Mutations in a nanobody directed at ribosomal protein bS20

The starting design is a 123-residue nanobody (VHH) modelled against a helical surface of the small ribosomal subunit protein bS20 from a Hydrogenedentes bacterium.

Target: MANIKSQEKRNRTNELARQRNMAVRSKMKTFVKAAEQAIVGGGDDTAVVVTKAISEIDRAAAKGVIHKNSAARKKASLQLQLSKKSAS

Starting design: QVQLQESGGGLVQAGSSLRLACAATGSGFSEYIMGWYRQAPGKQRGMVAIIISDGRIDYADSVKGRFTISRDNAKNTVYLQMNSLKPEDTATYYCHALYLSAYGGSYRRSSYWGQGTQVTVSS

Here is the predicted structure of the unmutated complex.
Amino acid sequence: MANIKSQEKRNRTNELARQRNMAVRSKMKTFVKAAEQAIVGGGDDTAVVVTKAISEIDRAAAKGVIHKNSAARKKASLQLQLSKKSAS
Amino acid sequence: QVQLQESGGGLVQAGSSLRLACAATGSGFSEYIMGWYRQAPGKQRGMVAIIISDGRIDYADSVKGRFTISRDNAKNTVYLQMNSLKPEDTATYYCHALYLSAYGGSYRRSSYWGQGTQVTVSS
């Protein structure tokens, strides 16, 4: 009996945390996609969009939404794509 | 909306230093990606330096080690310290503010440019 309100609060808190984590992951994915598209398109602000995507990857790793090794691979992938475009 | 005003340009000799400032008016300065771009006559405008809201910085290879970007969110101002200036640094320098949003999974961007300040480096 004494833990019913505690369980209800815990369930609500867990759902809010899940929604925040999904939002962090979704934002990171959106900026990574935008960075990849900017690299292909070659616009004036490609470096800015890539830098922002790297920031969001690091933020997701800092919040534990993705593993640090996954973050490192995602950042390396963007830099490689950028390097290949500039060599063309 | 954001309005940008550059200052600090001029005519200097090679090896000299200049400090550019860009004052922003409007709301939300701390959320913007701020940057400096430059354009010489007949050339495409190119990135010189950017600083994002979390303090992460990127430079063009041609200016690394000579130029330093910084921002002061209390004064709504971004700076470019330009040391060891070369004739090839001669250009109009533009301040740029970029707001990027991923709200609701939608990617949106708003871009604002200053009117530019001339930097001329003579040999």
């Amino acid at each position: 009996m004494a833990n019913i309100k505690s369980q209800e609060k815990r369930n609500r808190t867990n759902e809010l945390a899940r929604q925040r984590n999904m939002a962090v992951r979704s934002k990171m994915k959106t900026f990574v996609k935008a960075a990849e598209q900017a690299i292909v398109g070659g616009g004036d602000d490609t470096a800015v969009v890539v830098t922002k995507a790297i920031s969001e990857i690091d933020r997701a790793a800092a919040k534990g939404v993705i593993h640090k090794n996954s973050a490192a691979r995602k950042k390396a992938s963007l830099q490689l794509q950028l390097s290949k475009k500039s060599a063309s | 909306q954001v309005q940008l005003q550059e200052s600090g340009g001029g005519l200097v000799q090679a090896g000299s230093s200049l400090r550019l400032a860009c004052a922003a008016t409007g709301s939300g300065f701390s959320e913007y990606i701020m940057g400096w771009y430059r354009q010489a006559p007949g050339k495409q405008r190119g990135m010189v330096a950017i600083i994002i809201s979390d303090g992460r910085i990127d430079y063009a290879d041609s200016v690394k080690g000579r130029f330093t970007i910084s921002r002061d969110n209390a004064k709504n101002t971004v700076y470019l310290q330009m040391n060891s200036l070369k004739p090839e640094d001669t250009a109009t320098y533009y301040c740029h503010a970029l707001y990027l949003s991923a709200y609701g999974g939608s990617y949106r961007r708003s871009s604002y440019w200053g009117q530019g300040t001339q930097v001329t480096v003579s040999s």

Residues are numbered sequentially along each chain, not by an antibody scheme. All structures and binding effects are predictions from computer-generated interfaces; none is measured.

The binder's Ile33 (CDR1), Ile50 (CDR2) and Leu98 (CDR3) gather around target Val48, with Ile50 also reaching Thr51. In CDR3, Leu100, Ala102 and Tyr107 cover target Phe31, and Arg109 forms a salt bridge with target Asp45. In CDR2, Asp54 hydrogen-bonds to target Ser55, and Arg56 pairs with target Asp58. Each step mutates the parent, the best design up to that point.

1. Introducing D54P+R56N+Y99R+R109K gives looser predicted binding. Three mutations alter polar contacts, with target Ser55, Asp58 and Asp45, while CDR3 Tyr99 has no steady partner. The variant cannot be placed reliably, so no single cause emerges.

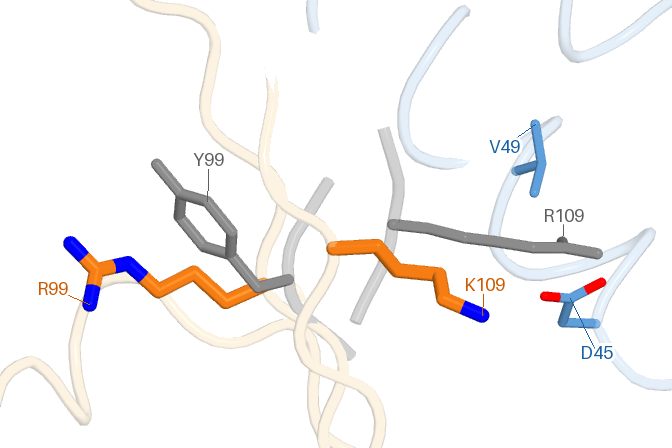
R109K and Y99R near target Asp45 and Val49, with the variant laid onto the parent's pose (old side chains gray, new orange, target residues blue). Each close-up shows one of several predicted models, with close polar atoms joined by dashes; a bond that most other predictions lack is treated as absent in the text.

2. In silico, the affinity of I33K+S101T declines relative to the parent, and no dependable pose results. CDR3 Ser101 only grazes target Phe31, whereas Ile33 rests on Val48. A lysine beside that nonpolar residue is a plausible, though unisolated, cause.

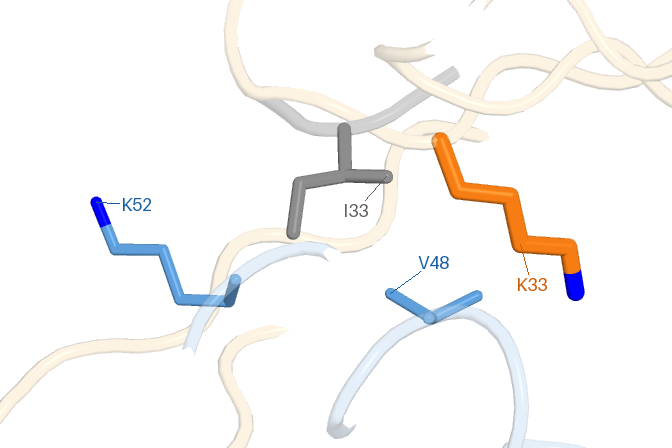
I33K with target Val48 and Lys52.

3. The D58R variant is predicted to bind more tightly and becomes the parent. The binder's Asp58, in CDR2, just brushes target Thr51; arginine lightly touches Ala47 and Leu82 as well. No new salt bridge appears, so the longer reach may be what helps.

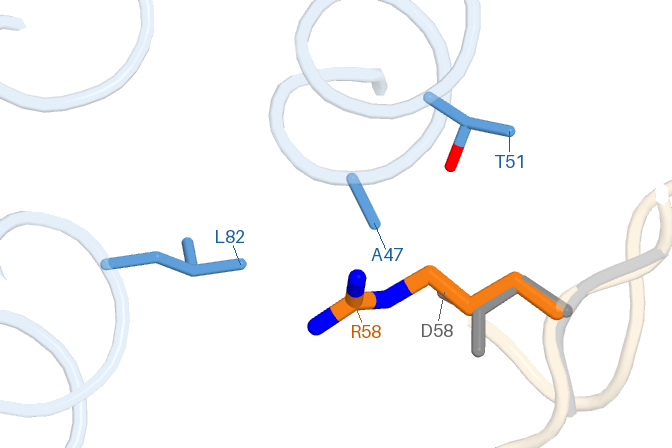
D58R with target Ala47, Thr51 and Leu82.

4. Predicted binding by R56N trails that of the parent. Arg56 lies along target Thr51 and Ser55 and pairs with target Asp58. The shorter, neutral asparagine keeps only a faint touch on Ser55, which probably explains the loss in this background.

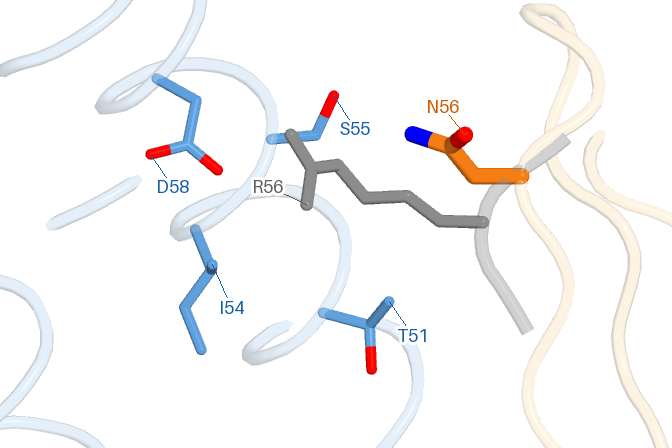
R56N with target Thr51, Ile54, Ser55 and Asp58.

5. With S106G, the binder is expected to grip the target less well. CDR3 Ser106 has no steady partner, and glycine merely skims target Thr30. The contacts do not explain the decline.

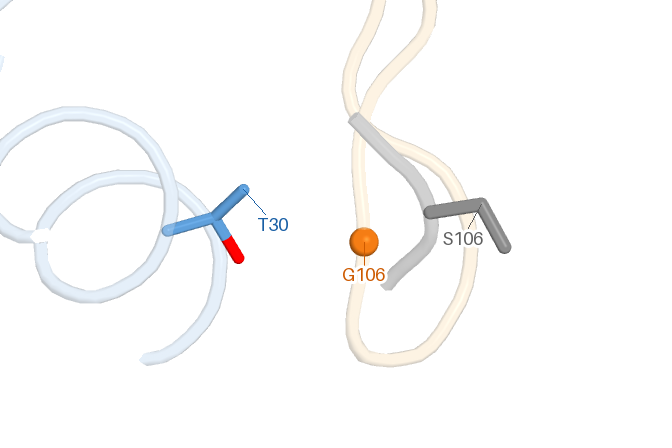
S106G with target Thr30.

6. Introducing R56H+R58G+G105L gives much looser predicted binding and no reliable pose. Both CDR2 arginines go, the partner of target Asp58 and the one reaching Leu82, while CDR3 gains bulk near Thr30. Their separate costs are unknown.

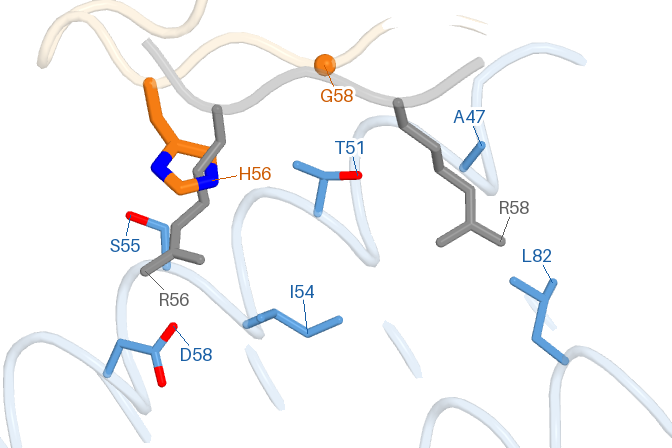
R56H and R58G with target Thr51, Ser55, Asp58 and Leu82.

7. The computed affinity of I33P+I52V+R58L falls below the parent's. Pro33 still meets target Val48, and CDR2 Val52 still meets Thr51, but Leu58 no longer reaches Ala47 or Leu82. This fits a preference for length at 58, although proline may also disturb CDR1.

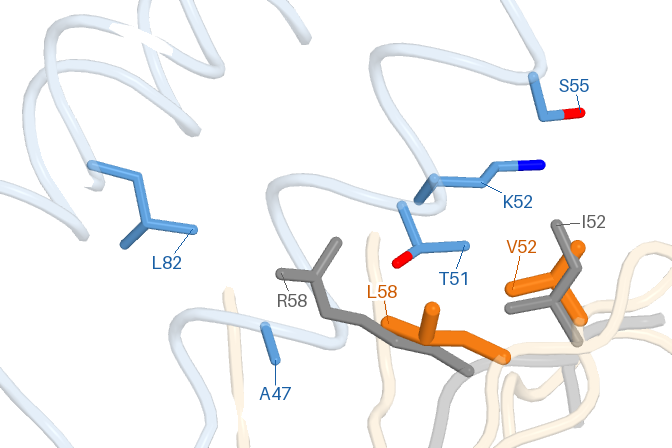
I52V and R58L with target Ala47, Thr51 and Leu82.

8. The R56N+L98A+S106G variant is predicted to be the tighter binder and replaces the parent. Ala98 largely withdraws from target Val48, Gly106 skims Thr30, and Asn56 now lies against Ser55 and hydrogen-bonds to target Asp58. Binder Ile33 gains target Lys52, and binder Met47 and Ile50 gain Ala47, while framework Arg45 loses a salt bridge to target Asp44. Since R56N and S106G each fare worse alone, the smaller residue at 98 may let the binder settle differently, but L98A is never tested by itself.

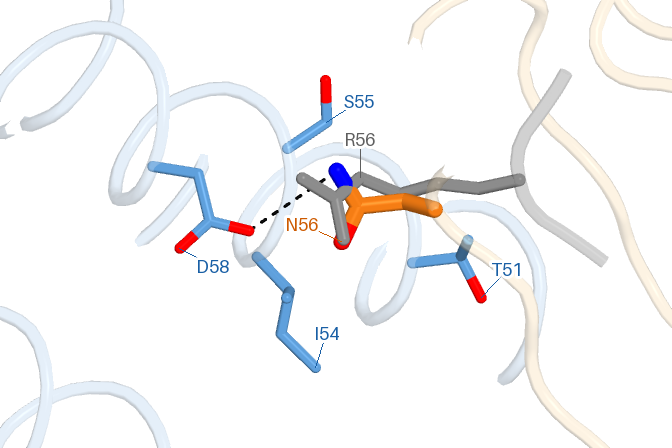
R56N with target Thr51, Ile54, Ser55 and Asp58.

9. Modelled binding by I52F+H96N falls far behind the parent's, with no trustworthy pose. Ile52 sits against target Thr51, where an aromatic ring may not fit. The loss of CDR3 His96, which grazes Val48, could also contribute.

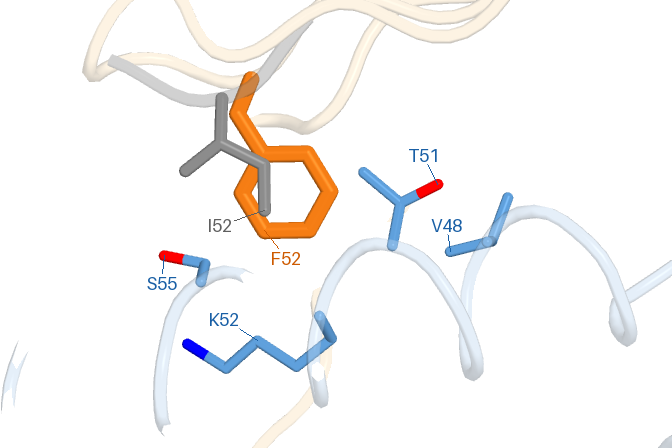
I52F with target Val48, Thr51, Lys52 and Ser55.

10. With R58D, the predicted grip is much worse and the pose becomes uncertain. As in step 3, arginine outperforms aspartate, plausibly because a short, acidic side chain cannot span target Ala47, Thr51 and Leu82.

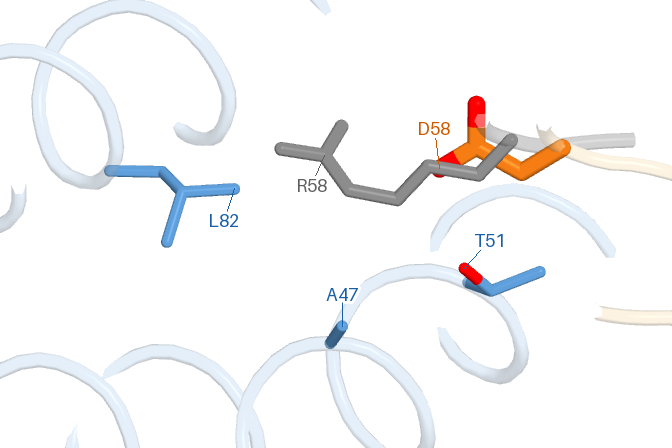
R58D with target Ala47, Thr51 and Leu82.

11. Introducing G104E leaves predicted binding steady, and the parent stays. Neither residue at this CDR3 position contacts the target consistently, which probably explains why the charge is tolerated.

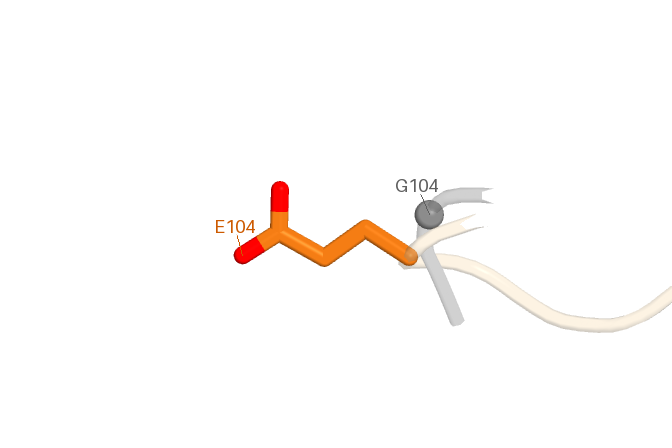
G104E, with no target residue close enough to be drawn.

12. In silico, the affinity of D54L+N56L+A102E+G106Y drops sharply. The leucines forfeit hydrogen bonds to target Ser55 and Asp58, although Leu56 touches Thr51 and Ser55. Glu102 reaches target Lys27 but sets a charge against Phe31, and Tyr106 only brushes Thr30. Binder Tyr107 also loses a hydrogen bond to target Asp45. The added contacts apparently do not make up for the lost polar pairing.

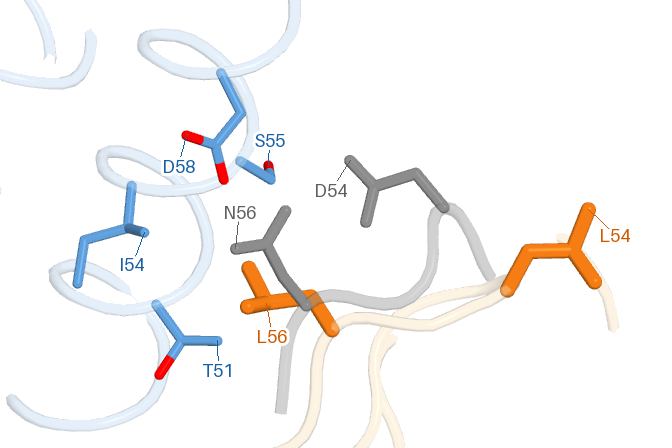
N56L and D54L with target Thr51, Ile54, Ser55 and Asp58.

13. The I52A+S111A variant is expected to bind more tightly and is carried forward. Ala52 touches target Thr51 and Ser55 only lightly, and CDR3 position 111 makes no steady contact before or after. Binder Asn56 now hydrogen-bonds to Ser55, and Asp54 rests against it, though close to the like charge of target Asp58. A small residue at 52 may let CDR2 approach more closely, but the two mutations are not separated.

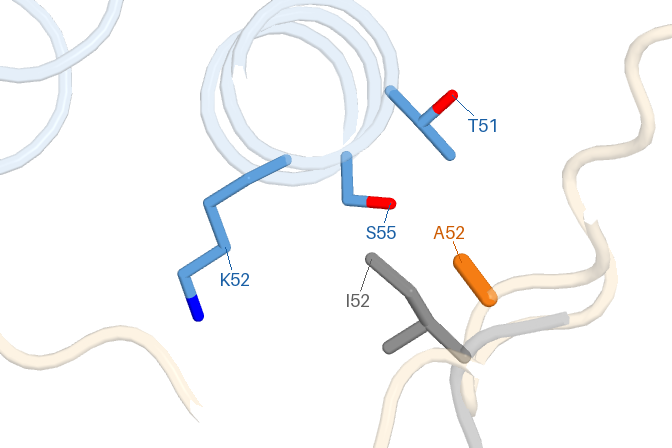
I52A with target Thr51, Lys52 and Ser55.

14. Predicted binding by Y32F+D54P+L100F+R109K surpasses that of the parent, which it replaces. Phe100 puts a larger, aromatic surface against the same target residues as leucine: Phe31, Val48, Val49 and Lys52. Lys109 forms a salt bridge with target Asp45, which the parent's arginine only leans on. Pro54 gives up the Ser55 hydrogen bond but removes the repulsion with target Asp58, and CDR1 position 32 stays out of contact. Binder Asn56 trades its hydrogen bonds for one to the Thr51 backbone, Ile33 gains Thr51, and Arg58 settles against target Ala47, which Met47 no longer meets. No single mutation can be credited.

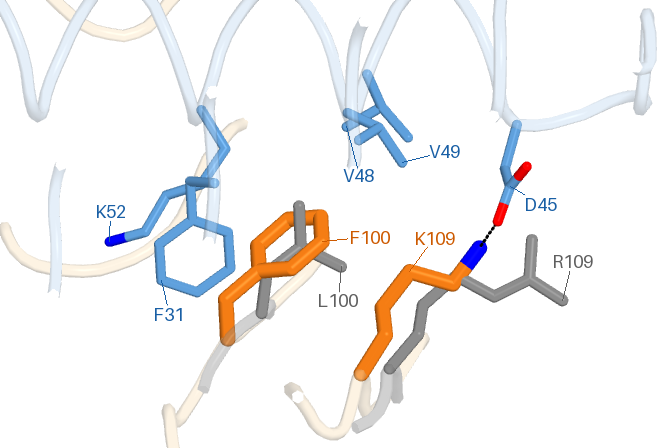
L100F and R109K with target Phe31, Asp45, Val48, Val49 and Lys52.

15. With K109R, the expected grip is about the same, and lysine is retained. Arginine also forms the salt bridge with target Asp45, while binder Arg58 loosens from Ala47. Either positive side chain appears to serve.

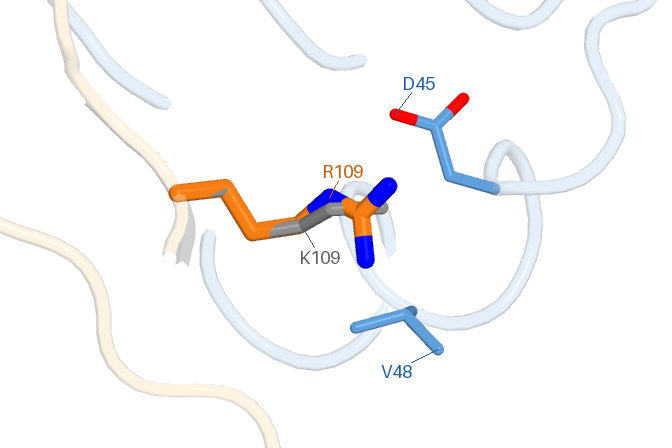
K109R with target Asp45 and Val48.

16. Introducing G55D+N56Q+F100I+K109I gives much looser predicted binding. Ile109 touches target Asp45 but cannot pair with its charge. Ile100 keeps the same neighbours with less surface, and binder Tyr107 loses target Phe31. Gln56 hydrogen-bonds to target Asp58 instead of the Thr51 backbone, while CDR2 Asp55 finds no partner. The lost salt bridge and thinner cover of Phe31 are plausible causes.

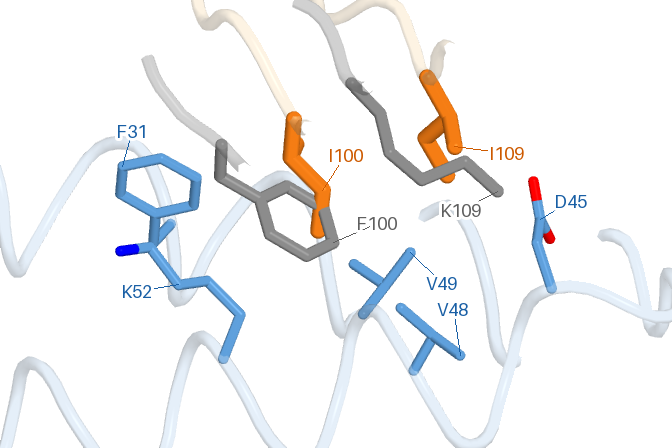
F100I and K109I with target Phe31, Asp45, Val48, Val49 and Lys52.

17. The computed affinity of I50N declines steeply. Ile50 nestles among target Ala47, Val48 and Thr51, whereas the variant adopts a different pose in which Asn50 hydrogen-bonds to target Gln37. This suggests that a hydrophobic residue at 50 anchors the binder at its site.

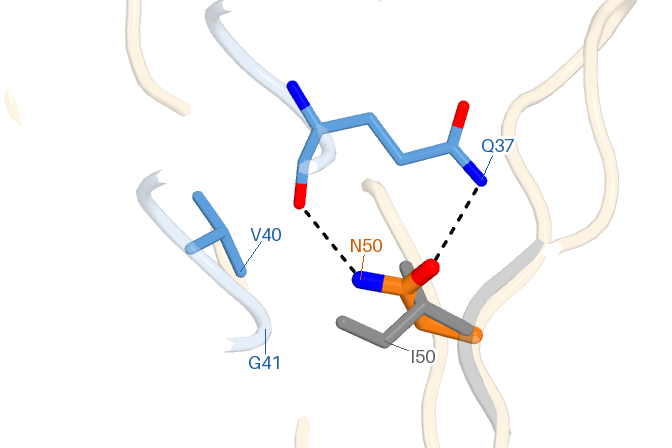
I50N with target Gln37, Val40 and Gly41, with the parent laid onto the new pose.

The best design is that of step 14, with a confidently modelled interface and predicted binding far above the start. It carries Y32F+I52A+D54P+R56N+D58R+L98A+L100F+S106G+R109K+S111A.

Final design: QVQLQESGGGLVQAGSSLRLACAATGSGFSEFIMGWYRQAPGKQRGMVAIIASPGNIRYADSVKGRFTISRDNAKNTVYLQMNSLKPEDTATYYCHAAYFSAYGGGYRKSAYWGQGTQVTVSS

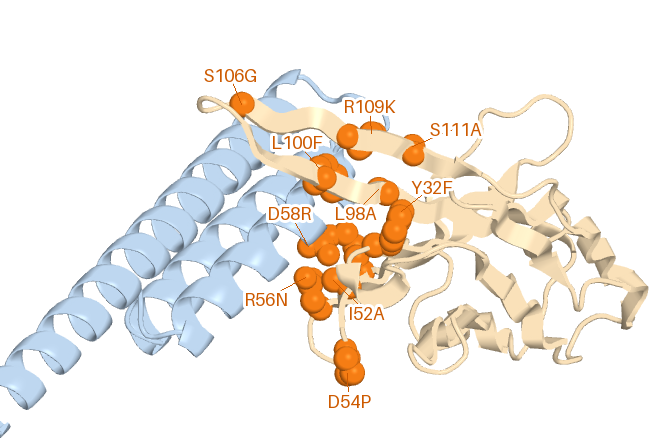
The final complex, with the target pale blue, the binder pale orange and side chains that differ from the start as orange spheres.

The predictions favor a hydrophobic centre with polar edges. Binder Ile33 and Ile50 cover the target surface around Val48 and Thr51, while Phe100, Ala102 and Tyr107 surround target Phe31. At the edges, they favor lysine or arginine at binder position 109 for target Asp45, and arginine at 58, which ends up hydrogen-bonded to Thr51 and against Ala47 and Leu82. Position 56 suits a hydrogen-bonding side chain, with asparagine succeeding only alongside other mutations. Alanine at 52 and 98 accompanies predicted gains, though neither is isolated. The clearest things to avoid are asparagine at 50 and aspartate at 58. Evidence from combined mutations also argues against charge at 33 or 102, bulk at 52 and an uncharged residue at 109.